The surface this nanobody covers is an alanine-rich helix and a neighbouring strand on a DUF4936 family protein from Roseateles. All structures and outcomes here are computed predictions, not measurements.

Target sequence: MNTAGLLPELYVYYRVDAAQAEAALRAFDQAGLGFNGPRLLRREHESPGQQTWMEIHCGAQAQESEAKLAALLAPYISGARHIERFLPLRPAHSPQVKAP

Starting nanobody: DVQLVESGGGLVQAGGSLRLSCAASGFTNSKPHQYWGRQAPGKGREWVSGIVADDNSTAYASSVKGRFTISRDNAKNTLYLQMNNLKPEDTALYYCAKIEPVPLSDYHSTRVNYWGQGTQVTVSS

Backbone model:
């Protein structure tokens, strides 16, 4: 594949019971992935009692970080954990950190 | 089909020990992520301990670390939880679980969580 410097990205989504969301966040933090880990997002508007979460995994560690979170988050997920693979059409640029 | 069957629960005095077993059948030969969870009456599910399939590393909830030990025997398809120094707050239905990958297409897959009916652990003071 001639997509120089562009690695597959994993877009991962699932539902979390709202009552277990804080426990799920603690489990996410226990993975210890730091700021190099995936982005974690929640759907902005959703029905009471359920949250839809999205993880976006980029870079060479994407498969490894996805597998680790799958294990740690499984007790808190309602239904299946979906993983979709994408190749970026443009290089991602990290936001420039203003102060360092 | 896919089955997980827990055993080894029971009534035990505080400070005692129990060993839980989970026999798995009907799964493929993949190296799955496996864990023990528990649910006390009227409370949500709590993750207790897990084994990560890729490197066989183990992890424990802070409430049980140092007292519980997870292990598995891949030849017997059996997951174990050794529980020592049991406390009344450990009283719960303990269930084992297995996470199975399910490909849907070349670009979309899922991970499905299977769990058993559980085995009751009751710790009296």
């Amino acid at each position: 594949m001639n997509t120089a410097g562009l690695l597959p990205e994993l877009y991962v989504y699932y539902r979390v019971d709202a009552a277990q969301a804080e426990a799920a966040l603690r489990a996410f933090d226990q993975a210890g992935l730091g700021f190099n880990g995936p982005r974690l997002l929640r759907r902005e508007h959703e029905s009471p009692g359920q949250q839809t979460w999205m993880e976006i995994h980029c870079g060479a560690q994407a498969q490894e970080s996805e597998a680790k979170l799958a294990a740690l988050l499984a007790p808190y997920i309602s239904g299946a954990r979906h993983i979709e693979r994408f190749l970026p059409l443009r290089p991602a640029h990290s936001p420039q950190v203003k102060a360092p | 089909d896919v089955q997980l069957v827990e055993s080894g629960g029971g009534l035990v005095q505080a400070g005692g020990s129990l060993r839980l077993s989970c026999a798995a059948s009907g799964f493929t030969n993949s190296k799955p992520h496996q864990y023990w969870g528990r649910q006390a009456p009227g409370k949500g599910r709590e993750w207790v301990s897990g084994i990560v399939a890729d490197d066989n590393s183990t992890a424990y909830a802070s409430s049980v670390k140092g007292r519980f030990t997870i292990s598995r025997d891949n030849a017997k398809n059996t997951l174990y939880l050794q529980m020592n120094n049991l406390k009344p707050e450990d009283t719960a239905l303990y269930y084992c679980a297995k996470i199975e990958p399910v490909p849907l297409s070349d670009y979309h897959s899922t991970r499905v969580n299977y769990w058993g009916q559980g085995t009751q652990v009751t710790v009296s003071s």

Numbering is sequential along each chain and follows no antibody scheme. Initially, binder residues 107, 109 and 111 in CDR3 pair backbone to backbone with the target strand, while binder His33, Tyr35, Trp47 and Ile99 lie against the helix. Each trial makes swaps in the template, the best binder so far.

Q: What happens with Tyr35 to Met, Ile99 to Thr and Tyr107 to Asp?

A: The variant outperforms the start in silico and becomes the template. Met35 keeps target Pro75 but gives up Ala74, Thr99 shifts from target Ala71 and Ala74 to Ala70 and Ala71, and Asp107 retains the backbone bond to target Arg85. No single swap can be credited.

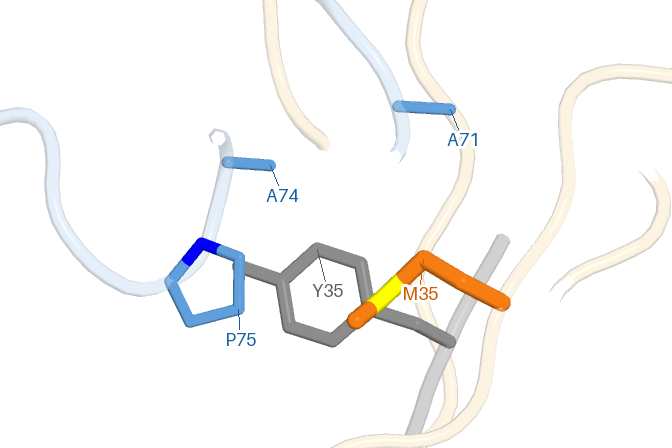
Tyr35 to Met, with the old side chain gray, the new one orange and target Ala71, Ala74 and Pro75 blue. The close-ups each come from a single predicted structure, whose polar contacts are dashed; the description keeps to bonds found in a majority of the models.

Q: How does His33 to Met fare?

A: It underperforms, and the template stands. Met33 in CDR1 keeps histidine's contact with target Ala67 and adds Ala71, while binder Arg111 loses touch with target Ala67. The added contact may come at a neighbour's expense.

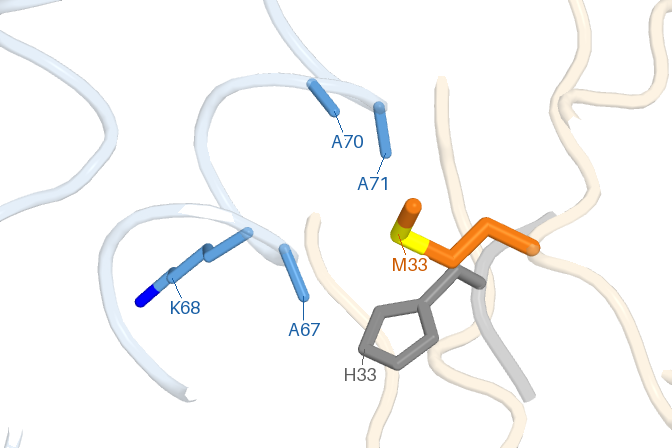
His33 to Met beside target Ala67 and Ala71.

Q: What about Val52 to Arg, His108 to Ser and Val112 to Lys?

A: They underperform by a wide margin and are dropped. In the template, Val52 rests against target Lys68, His108 meets target His82 and Glu84, and Val112 has no steady partner. The variant cannot be placed reliably, so repulsion between Arg52 and target Lys68 is only a possible cause.

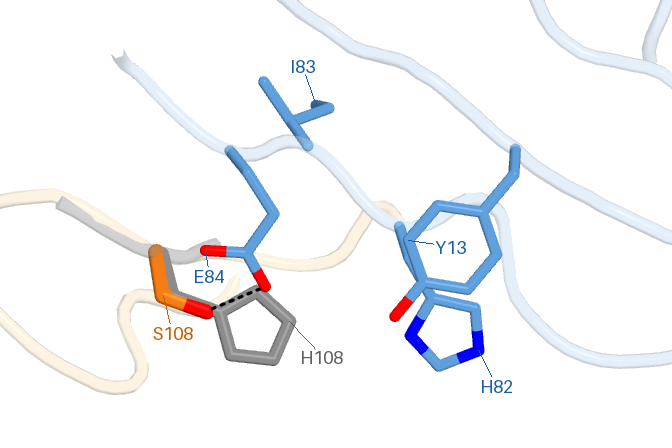
His108 to Ser near target His82 and Glu84.

Q: What comes of Asp107 to Arg, Thr110 to Ser and Arg111 to Asp?

A: This set underperforms heavily, yielding no dependable complex. The template's Asp107 and Thr110 meet target Arg85 and His82 respectively, and its Arg111 forms a salt bridge with target Glu66. Aspartate there would set acid against acid, a plausible cause that the trial does not isolate.

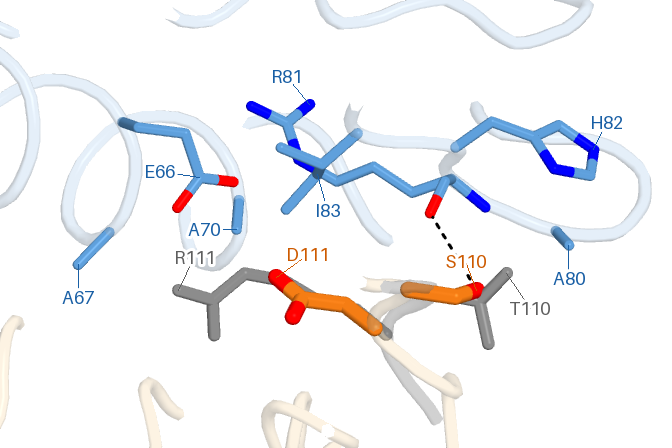
Arg111 to Asp and Thr110 to Ser near target Glu66, Arg81 and His82.

Q: What does Asn113 to Val do?

A: Alone, it makes the design underperform severely. Asn113 only grazes target Ala74, yet with valine the binder has no convincing placement. The contacts do not explain so large an effect.

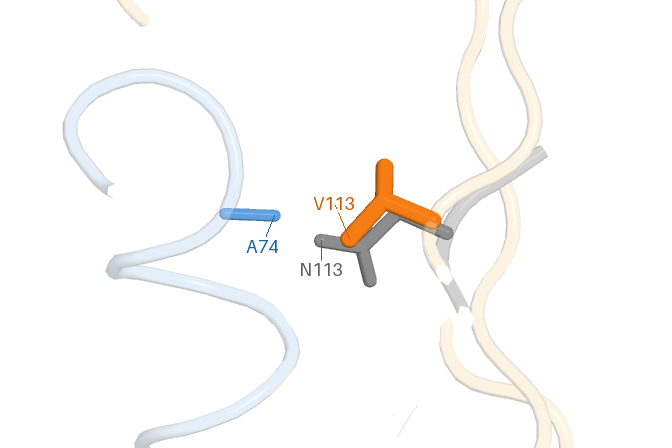
Asn113 to Val beside target Ala74.

Q: How do Thr99 to Ile, Pro101 to Leu and Asn113 to Phe fare?

A: Together they outperform the template, and all are carried forward. Phe113 lies against target Ala74, Ile77 and Arg81, where asparagine hardly reached the surface. Ile99 keeps target Ala71 but not Ala70, and Leu101 brushes target Ile83, where proline had no steady contact. Burying the ring may help, though its share is unknown.

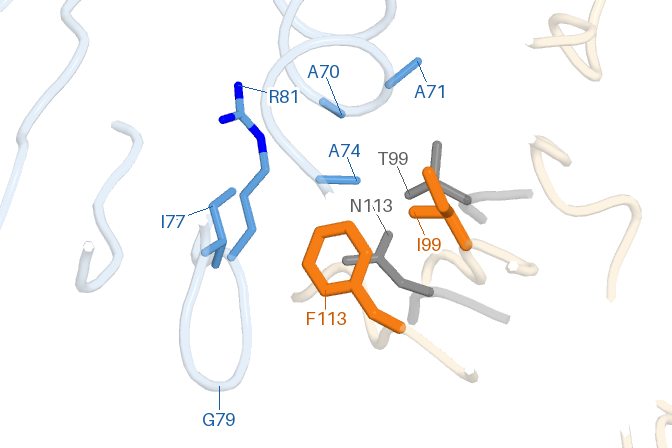
Asn113 to Phe and Thr99 to Ile near target Ala71, Ala74, Ile77 and Arg81.

Q: What follows from Ser109 to Gly?

A: The design greatly underperforms, so serine stays. The backbone bond to target Ile83 survives, but binder His108 and Thr110 lose their respective hydrogen bond and packing with target His82. Glycine's flexibility may loosen this stretch of CDR3.

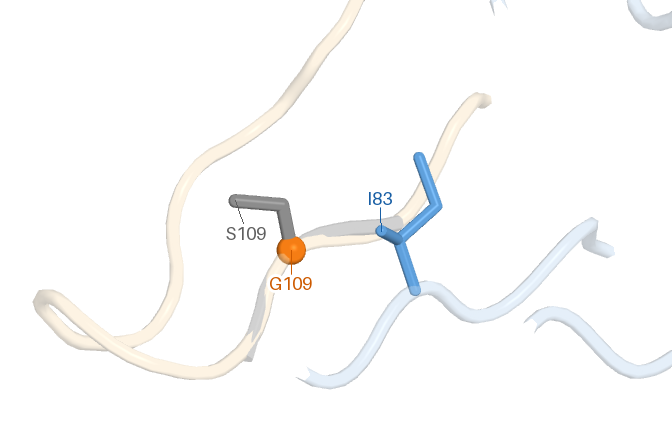
Ser109 to Gly opposite target Ile83.

Q: And Asp107 to Asn?

A: It performs about level with the template, which keeps aspartate. Both residues bond to target Arg85 through the backbone, suggesting that the negative charge matters little.

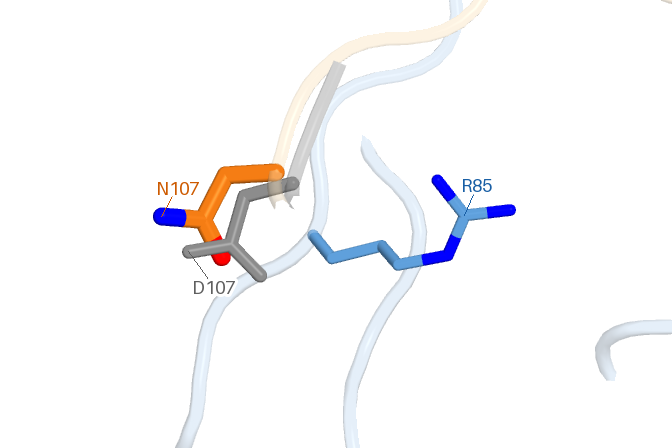
Asp107 to Asn opposite target Arg85.

Q: What happens with His108 to Ser and Phe113 to Tyr?

A: The pair outperforms in silico, giving a new template. Tyr113 keeps the ring's packing and adds a hydrogen bond to the backbone of target Ala70, presumably through its hydroxyl. Ser108 bonds to target Glu84, whereas histidine bonded to target His82. This trial alone cannot separate the two effects.

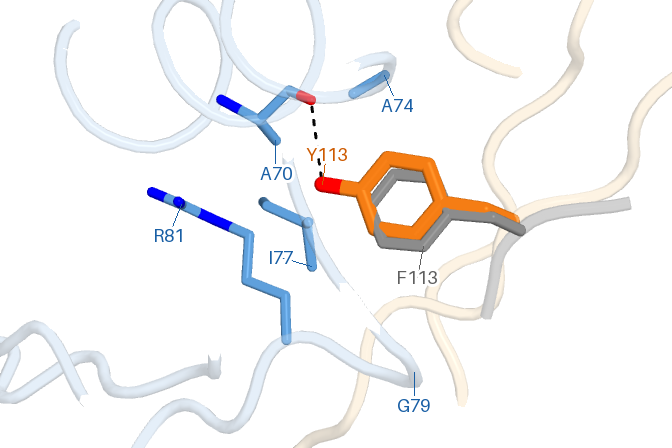
Phe113 to Tyr among target Ala70, Ala74, Ile77 and Arg81.

Q: What about Thr110 to Trp, Arg111 to Ile and Tyr113 to Leu?

A: The result underperforms sharply and is set aside. Thr110 only skimmed the target, but the other swaps remove the groups that bonded to target Glu66 and Ala70. Those losses are likely contributors, although the variant's placement is too uncertain to show new contacts.

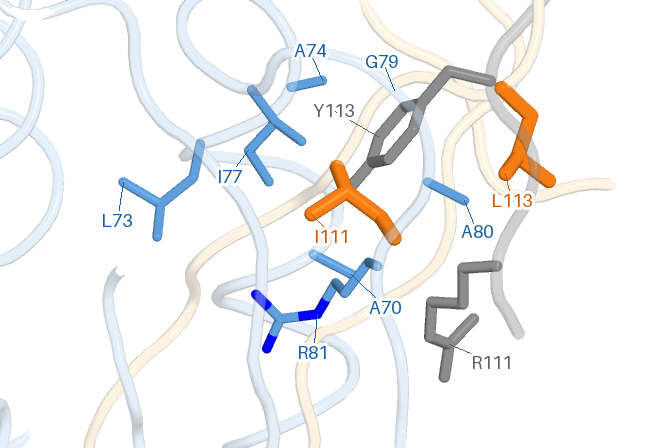
Arg111 to Ile and Tyr113 to Leu, laid onto the template's pose, near target Ala70, Ala74 and Arg81.

Q: What does Ser108 to His do?

A: It roughly ties with the template, and serine stays. Histidine trades the hydrogen bond to target Glu84 for one to His82, while still lying against Glu84. Since this reversal changes so little, Tyr113 probably drove the gain it shared with Ser108.

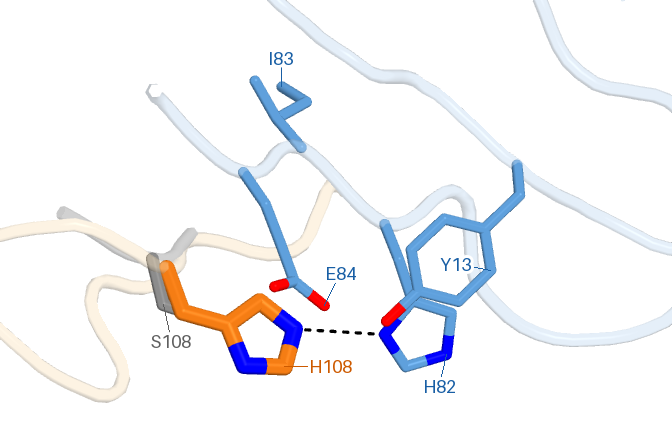
Ser108 to His near target His82 and Glu84.

Q: How do Ile99 to Val, Ser109 to Lys and Thr110 to Ile fare?

A: They underperform by a long way, and no trustworthy arrangement emerges. In the template, Ile99 touches target Ala71, Ser109 pairs with target Ile83, and Thr110 makes only glancing contact. Lysine might sit poorly along a target strand bearing Arg81 and Arg85, but the cause is unresolved.

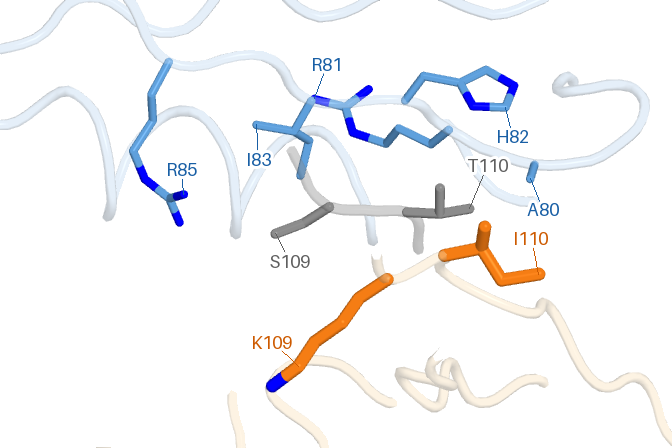
Ser109 to Lys and Thr110 to Ile, laid onto the template's pose, along target Arg81, Ile83 and Arg85.

Q: What comes of Asp106 to Gly, Asp107 to Tyr and Tyr113 to Phe?

A: This combination underperforms and is not kept. Binder positions 106 and 107 meet target Arg85 as before, while Phe113 lacks the hydrogen bond to target Ala70. That fits a useful role for the hydroxyl, though the other swaps may contribute.

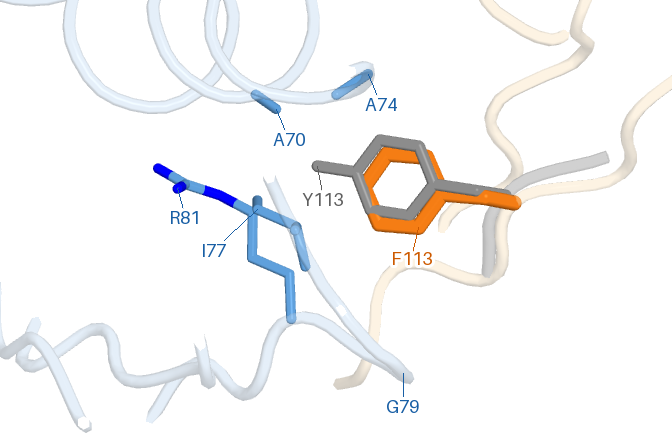
Tyr113 to Phe among target Ala70, Ala74, Ile77 and Arg81.

Q: And His33 to Leu?

A: Leucine outperforms histidine in silico and joins the template. It gives up a hydrogen bond to the backbone of target Ala67 but still rests on that residue, and binder Val52 gains contact with target Lys68. Because methionine underperformed here on an earlier template, shape probably matters as well as hydrophobicity.

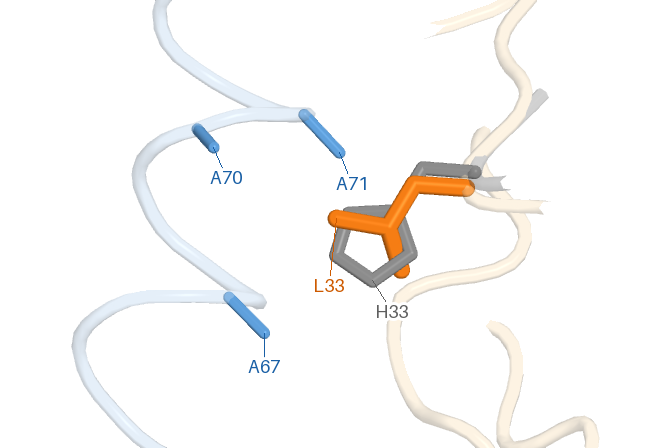
His33 to Leu beside target Ala67, Ala70 and Ala71.

Q: What follows from Ile99 to Tyr?

A: The variant underperforms severely, so isoleucine stays. Contact moves from target Ala71 to Ala70, and binder Leu33, Val52 and Arg111 lose their packing against target Ala67, Lys68 and Glu66. Although binder Trp115 gains target Pro75, the bulky tyrosine appears to push its neighbours off the helix.

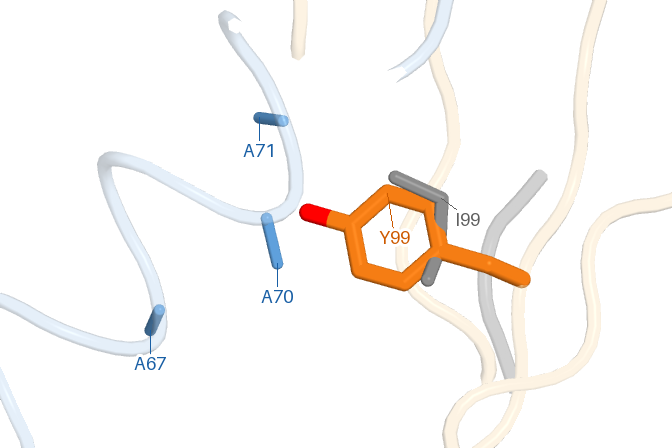
Ile99 to Tyr beside target Ala67, Ala70 and Ala71.

Q: What happens with Leu33 to Tyr, Ile51 to Val and Asp107 to Gln?

A: These swaps underperform heavily and are discarded. Tyr33 loses leucine's contact with target Ala67, and Val51 loses a faint one with target Ala71. Gln107 keeps the backbone bond to target Arg85, so the trouble may lie along the helix.

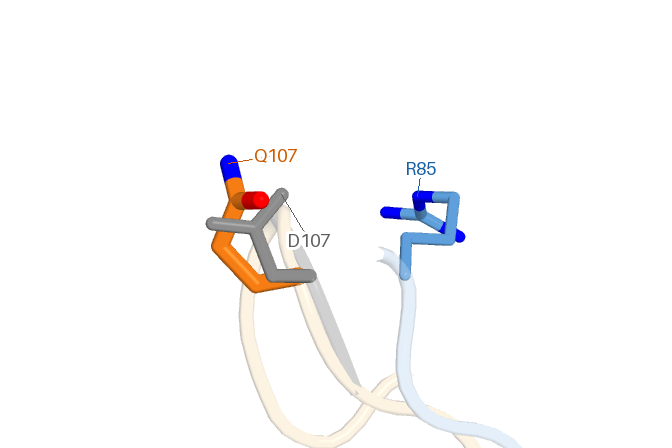
Asp107 to Gln opposite target Arg85.

Q: How does Met35 to Trp fare?

A: It underperforms by a large margin, and methionine stays. The side chain shifts from target Ala74 and Pro75 to Ala71 and Ala74. A large, rigid ring may be unable to settle against the proline as flexible methionine does.

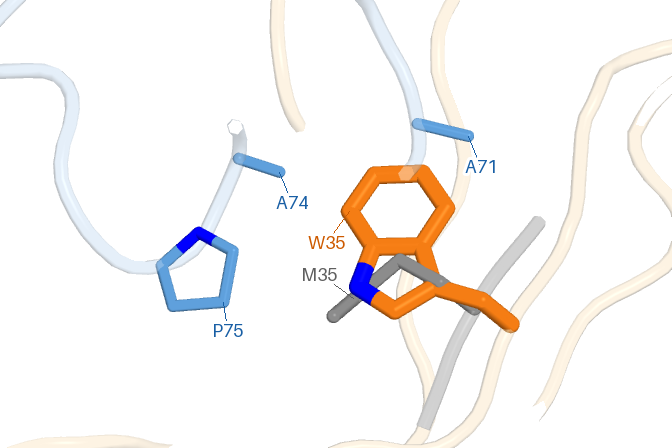
Met35 to Trp beside target Ala71, Ala74 and Pro75.

The best design overall is the template that gained Leu33, and it far outperforms the start in silico. It also differs from the start by Met35, Leu101, Asp107, Ser108 and Tyr113.

Final sequence: DVQLVESGGGLVQAGGSLRLSCAASGFTNSKPLQMWGRQAPGKGREWVSGIVADDNSTAYASSVKGRFTISRDNAKNTLYLQMNNLKPEDTALYYCAKIELVPLSDDSSTRVYYWGQGTQVTVSS

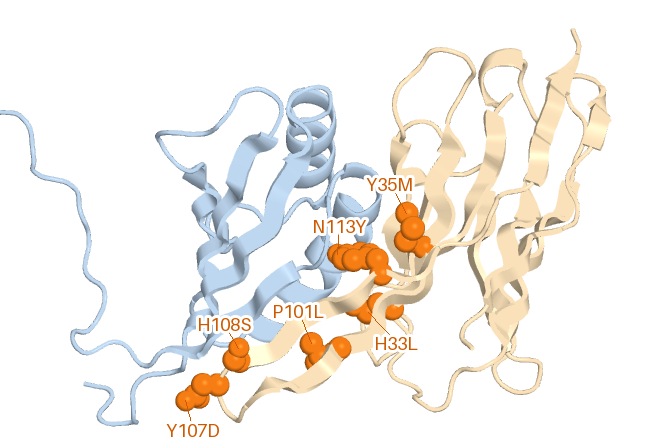
The final complex, with the target pale blue, the binder pale orange and side chains that differ from the start as orange spheres.

Along the target helix, the predictions favor medium-sized hydrophobic side chains: binder Leu33 on target Ala67, Ile99 on target Ala71, and Met35 on target Ala74 and Pro75. Binder Val52 and the framework's Arg45 and Trp47 extend this patch. At binder position 113 they favor tyrosine, which covers target Ala74 and Ile77 and bonds to the backbone of Ala70.

Along the strand, they favor backbone pairing of binder positions 107, 109 and 111 with target Arg85, Ile83 and Arg81, keeping serine at 109 and arginine at 111 to reach target Glu66. Binder position 107 accepts Asp or Asn, and 108 accepts Ser or His.

The predictions argue against giving the binder Met33, Trp35, Tyr99, Gly109 or Val113. Replacing its Arg111 also looks costly, though that was tried only alongside other swaps.